Antibody substitutions against a molybdopterin synthase sulfur carrier subunit

The target is the sulfur carrier subunit of molybdopterin synthase from an Alphaproteobacteria bacterium, and the binder is an antibody Fv.

Target sequence: MSGSITLTVNLFGAFRGHENGKPLTLSLPHGATLVQARSALKAALNDHPLIDDSALADETQILPEDAVFERDTQLAILPPVCGG

Starting design: VH: QVQLVQSGAEVKKPGASVKVSCKASGYTFTDYEIHWVRQAPGQGLEWMGTIDPESGGTNYAQKFQGRVSMTRDTSTSTVYMELSSLRYEDTAVYYCARTPPYEDSDGRLYDGIGLAYWGQGTLVTVSS VL: QSVLTQPASVSGSPGQSITISCTGTSSDSIFMQFVSWYQQHPGKAPKLMIYEVSKRPSGVSSRFSGSKSGNTASLTISGLQAEDEADYYCFSVIGLAIYVFGGGTKLTVL

The predicted pose of the binder on its target:
């Protein structure tokens, strides 16, 4: 019954340089974790240095560390603030 | 205090270019995007584009693609918006604006979405 | 042309509550969580009143509140005062991370 899910990741701030700002599409197993999603994002964004500290948000909130993805989901990725 | 100070008013002829500056202070310049917004006399607000000061990456409204260029100088904490091939309808007040912080439950801050801090505006008049 | 639709005008009497709507398309639902609202008095720069749908910046009166339902965001002003007479704009991200203002709403306090 489980197959793959699609995450559509909208790029903001420092992430906009990839593919002229078009959203990224990631194909992941059903039940993929946030850690797995970040790993896929790193691969797609050529190990962009801000990914590990970035916020991933769904329609309502910044996702917690233990989030899992059980269906096709739209996300926004927002870069961290260093100065304060 | 976060502050955005823009260059002074400009009068230009049709076909010319204008470059408006926006100097930022009171925060870490490279942490937040800067947007450019204009308002023609008696009209609503119109989004022109945005620049990420860390990378220099930009995104422009389609209406301005090919005529607008946004740049920054990290050594002076200044962003610039240049609009070329000016027309009479480009007469407007041009604003720069910085994004708000986006805070998670642990108090960590991210570059958010919106226009929290505004420059004072720069009137650009296009006339012959 | 705006993909965020606002009424052109609304009016109310001092002390009343009024609501200004801002409606996007169904494809904008992920981005409506980032809706922000701006107040603009004549000759002045816009001022952020509400961001992330319902958050109020420091210094903005609690008479201003925001909400959303689906692709419609709302700004509510309670206890209407003469100083609230201004233009109000919503702002959001739409597809492909493009930003847009609503067409603006003129609020008149009668």

The site spans target loops around Phe12 and Arg16, Asp58 to Ile62, and Pro79 to Gly83, plus neighbouring strands. Binder residues carry the prefix VH or VL, and all others belong to the target. Numbering is sequential along each chain.

Every structure and outcome here is a computer prediction, not a laboratory measurement. Each candidate is compared with the working design, the best so far, and replaces it only by ranking better.

1. Q: VH Asp104 lies against Ile62, VH Tyr110 covers Ser54, Ala55, Ile62, Pro79 and Pro80, and VL Ile30 touches Gln74. What follows from VH Asp104→Glu, VH Tyr110→Asn and VL Ile30→Glu? A: The candidate ranks worse, and its placement on the target is uncertain. Losing the broad tyrosine ring is a plausible cause, but the three substitutions cannot be separated.

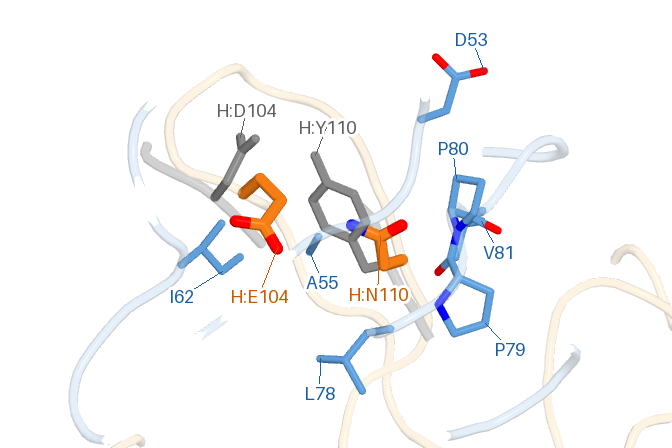
VH Tyr110→Asn and VH Asp104→Glu overlaid on the earlier pose near Ile62, Pro79 and Pro80, with old side chains gray, new ones orange and target residues blue. These views use one predicted model apiece and draw its polar contacts as dashes; the text counts only contacts that most of the models share.

2. Q: VH Thr28 touches Gly83, VH Asp104 touches Ile62, and VL Phe31 rests on Asn10. How do VH Thr28→Asp, VH Asp104→Glu and VL Phe31→Lys fare? A: They bring a predicted loss, with no reliable binding geometry. Two new charges beside uncharged partners may be costly, though no substitution can be singled out.

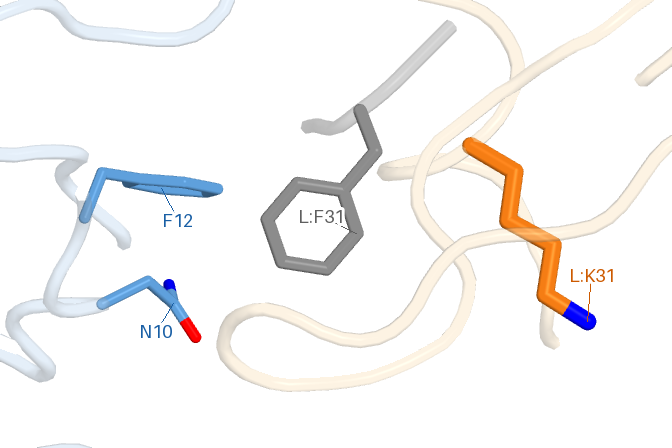
VL Phe31→Lys overlaid on the earlier pose beside Asn10 and Phe12.

3. Q: VH Asp111, in CDR-H3, lies against Pro79 and shares a backbone hydrogen bond with it. What does VH Asp111→Gln do? A: It ranks better and enters the working design. Both Pro79 contacts persist. Elsewhere, VH Glu33 and VH Asp52 pack against Arg16 and VH Ser55 bonds to the Gly17 backbone, while VH Tyr110 leaves Ile62. A longer, neutral side chain may suit these largely nonpolar surroundings, though its own contacts do not explain the gain.

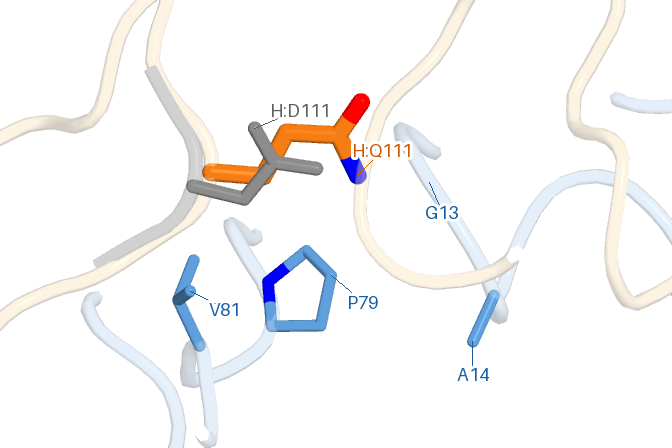
VH Asp111→Gln with Gly13, Ala14, Pro79 and Val81.

4. Q: With VH Gln111 holding those two Pro79 contacts, what comes of VH Gln111→Ser? A: The candidate scores far below the working design and cannot be placed with confidence. Serine is also neutral and can make the same backbone bond, so removing charge is not enough. Side-chain length probably matters too.

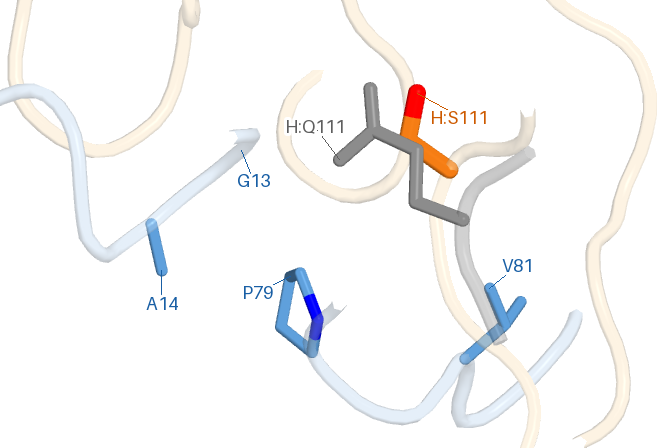
VH Gln111→Ser overlaid on the earlier pose near Ala14, Pro79 and Val81.

5. Q: VH Tyr110 now spans Ser54, Ala55, Leu78, Pro79 and Pro80. How does VH Tyr110→His compare? A: The predicted loss is large, and no dependable pose emerges. Prolines stack well against aromatic faces, and histidine's smaller, more polar ring probably covers this patch poorly.

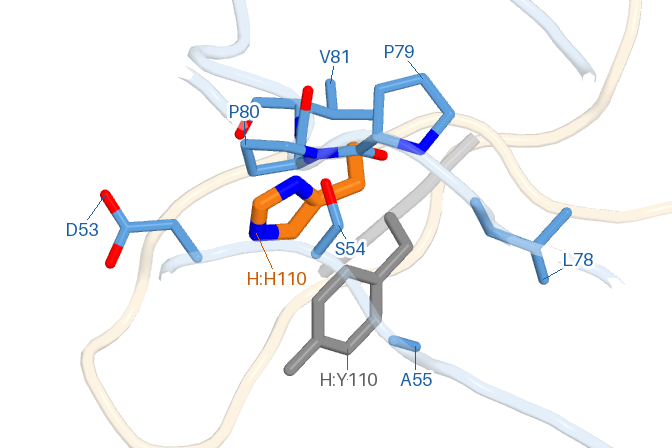
VH Tyr110→His overlaid on the earlier pose beside Ala55, Leu78, Pro79 and Pro80.

6. Q: VH Leu109 shares a backbone hydrogen bond with Val81, while VL Tyr99 touches Phe12 and hydrogen-bonds to Arg16. What about VH Leu109→Gly with VL Tyr99→Phe? A: The pair ranks worse. The Val81 bond and Phe12 contact survive, and VH Asn59 replaces the missing hydroxyl as a partner for Arg16. However, VH Tyr102 loses Leu78 and VH Gln111 stops packing on Pro79. Glycine may loosen CDR-H3, although it is not tested alone.

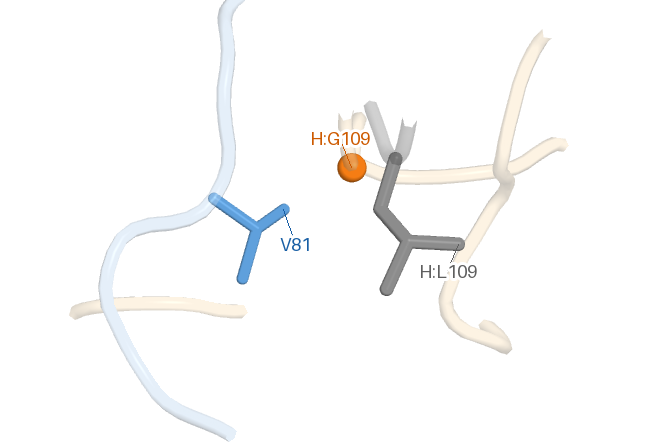
VH Leu109→Gly beside Val81.

7. Q: VH Tyr110 covers the Pro79 and Pro80 patch, and VL Gln33 lies along Glu59 to Gln61, bonding to the Asp58 and Gln61 backbones. Where do VH Tyr110→Leu and VL Gln33→Tyr rank? A: They rank far worse, leaving the complex poorly defined. Leucine lacks a flat aromatic face, and tyrosine is unlikely to reproduce the glutamine amide's bonds. Either could be responsible.

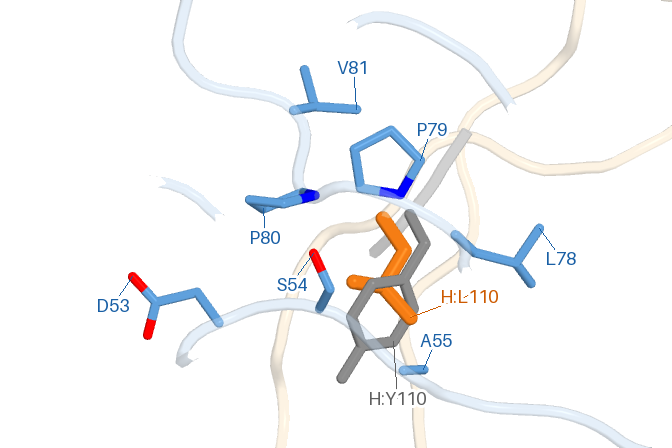
VH Tyr110→Leu among Ser54, Ala55, Leu78, Pro79 and Pro80.

8. Q: VH Tyr110 contacts Ser54, Ala55 and Leu78 to Pro80. What is the effect of VH Tyr110→Pro alone? A: It scores far below the working design, without a trustworthy pose. Proline offers much less surface and may distort the loop between the backbone bonds made by VH Leu109 and VH Gln111.

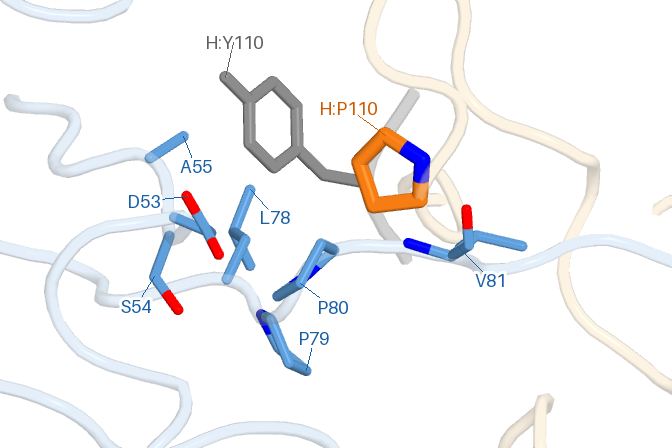
VH Tyr110→Pro overlaid on the earlier pose near Ala55, Pro79 and Pro80.

9. Q: VH Gln111 bonds to the Pro79 backbone, and VL Gln33 to the Asp58 and Gln61 backbones. What happens with VH Gln111→Pro and VL Gln33→Gly? A: A large predicted loss follows, and the binder's position is unresolved. Proline has no backbone NH to donate and glycine has no side chain, so both sets of bonds are plausibly at risk.

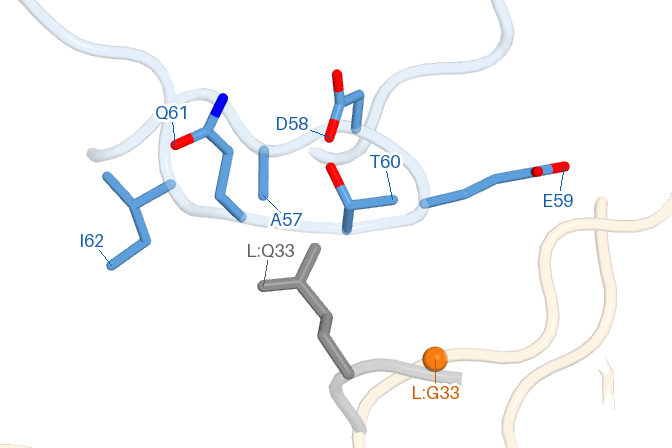
VL Gln33→Gly overlaid on the earlier pose along Asp58, Glu59, Thr60 and Gln61.

10. Q: VH Glu33 forms a salt bridge with Arg16 and bonds to the Gly13 backbone, while VL Tyr99 touches Phe12 and bonds to Arg16. How do VH Glu33→Leu and VL Tyr99→Phe perform? A: The candidate ranks far worse and yields no reliable contacts. Together the substitutions remove two polar partners of Arg16, probably leaving its charge poorly satisfied.

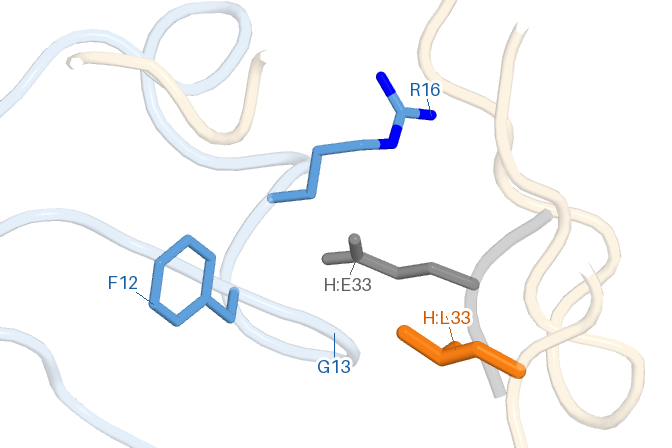
VH Glu33→Leu beside Phe12, Gly13 and Arg16.

11. Q: VL Ile30 now only grazes Glu59, and VL Tyr99 still contacts Phe12 and Arg16. What results from VL Ile30→Phe with VL Tyr99→Phe? A: This is a predicted gain, and both are carried forward. VL Phe30 spreads over Asp58, Glu59, Gln74, Leu75 and Ala76, and VL Lys68 gains a salt bridge with Glu59. VL Phe99 keeps Phe12 but loses the Arg16 bond, and VH bonds to Gly17 and Asn20 also disappear. The broader packing likely outweighs these losses. Since VL Phe99 is tolerated here, VH Glu33→Leu becomes the likelier cause in candidate 10.

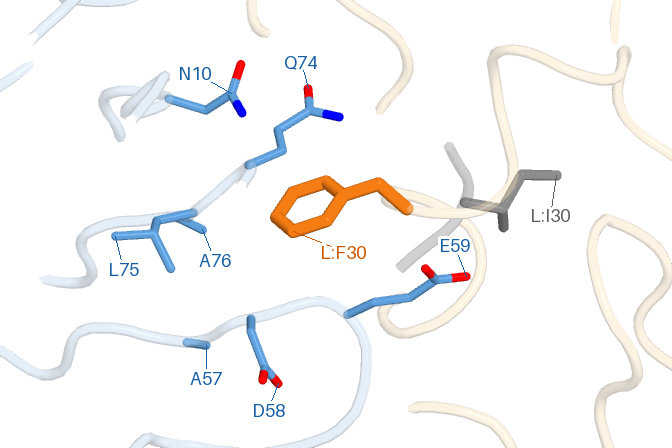
VL Ile30→Phe with Asp58, Glu59, Gln74, Leu75 and Ala76.

12. Q: VL Phe30 lies across Asp58, Glu59 and Gln74 to Ala76. How does VL Phe30→Val fare? A: It scores far below the working design. Valine only brushes Glu59, and VL Phe34, VH Tyr102 and VH Tyr110 lose contact with Ala76, Leu78 and Ile62, respectively. This single substitution suggests that the position needs the ring's reach, and that hydrophobicity alone is insufficient.

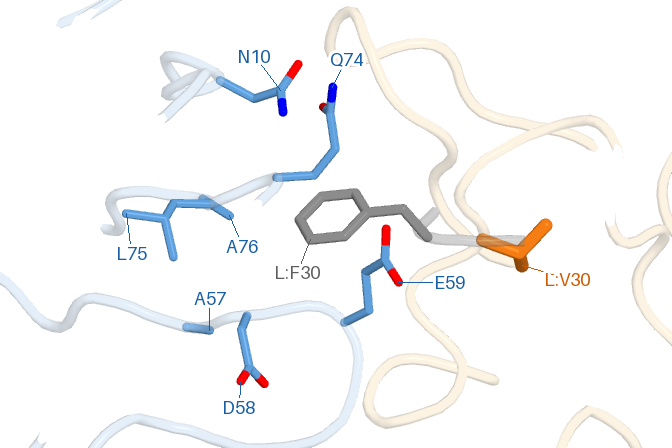
VL Phe30→Val near Glu59, Gln74 and Ala76.

13. Q: VH Ile113 and VL Phe99 both touch Phe12, and VL Phe34 touches Ala76. What do VH Ile113→Phe, VL Phe34→Tyr and VL Phe99→Ala do together? A: They rank better, and all three join the working design. VH Phe113 reaches both Phe12 and Leu78, VL Tyr34 only skims Ala57, Asp58 and Ala76, and VL Ala99 makes no consistent contact. Shrinking VL position 99 may make room for the new VH ring on this hydrophobic patch, but the credit cannot be divided.

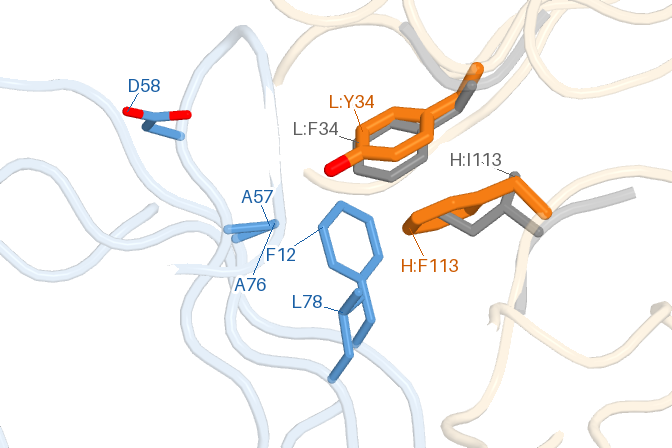
VH Ile113→Phe and VL Phe34→Tyr with Phe12, Ala57, Asp58, Ala76 and Leu78.

14. Q: VL Leu96, in CDR-L3, rests against Gly21. What does VL Leu96→Asn change? A: The candidate ranks about level, so leucine stays. Asparagine lightly touches Gly21, Lys22 and Pro23, and the bond from VL Ser29 to Glu59 disappears. This position probably sits at the rim, where either chemistry is tolerated.

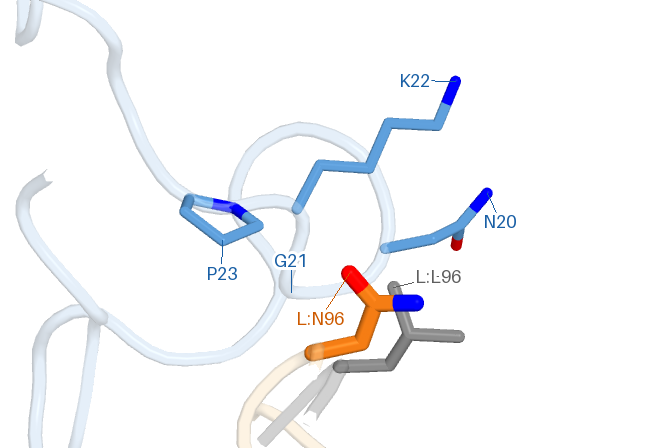
VL Leu96→Asn beside Gly21, Lys22 and Pro23.

15. Q: VL Ser29 hydrogen-bonds to Glu59, and VL Val93 touches Phe12. How do VL Ser29→Ile and VL Val93→Leu compare? A: The result is a predicted loss. VL Leu93 retains Phe12, but VL Ile29 finds no lasting partner and VL Phe30 loses Asp58 and Glu59. New backbone contacts, hydrogen bonds from VL Tyr34 to Asp58 and VH Tyr102 to Ile62, do not compensate. Candidate 14 loses the serine's bond at no evident cost, so disturbed packing is the likelier reason.

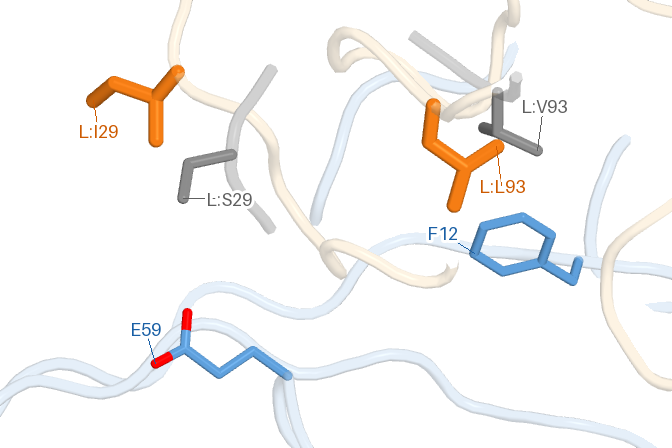
VL Val93→Leu and VL Ser29→Ile with Phe12 and Glu59.

The best design overall is candidate 13, which ranks far better than the start and has a confidently predicted interface. It carries VH Asp111→Gln, VH Ile113→Phe, VL Ile30→Phe, VL Phe34→Tyr and VL Tyr99→Ala.

Final design: VH: QVQLVQSGAEVKKPGASVKVSCKASGYTFTDYEIHWVRQAPGQGLEWMGTIDPESGGTNYAQKFQGRVSMTRDTSTSTVYMELSSLRYEDTAVYYCARTPPYEDSDGRLYQGFGLAYWGQGTLVTVSS VL: QSVLTQPASVSGSPGQSITISCTGTSSDSFFMQYVSWYQQHPGKAPKLMIYEVSKRPSGVSSRFSGSKSGNTASLTISGLQAEDEADYYCFSVIGLAIAVFGGGTKLTVL

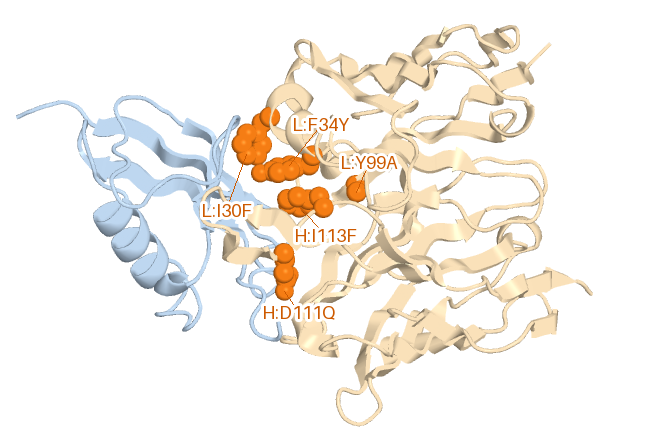
The final complex, with the target pale blue, the binder pale orange and side chains that differ from the start as orange spheres.

For this target, the predictions favor large aromatic rings at VH Tyr110, over Pro79 and Pro80, and at VL Phe30, between Glu59 and Ala76. They favor glutamine at VH position 111, within a loop that bonds to the Pro79 and Val81 backbones. With less certainty, because the evidence comes from combined substitutions, they favor VH Phe113 over Phe12 and Leu78 alongside a small VL residue 99, acidic VH Glu33 facing Arg16, and the VL Gln33 amide against the Asp58 backbone. VL position 96 accepts leucine or asparagine.

They argue against shrinking VH Tyr110, VH Gln111 or VL Phe30, placing proline or glycine at VH positions 109 to 111, and removing the salt bridge to Arg16.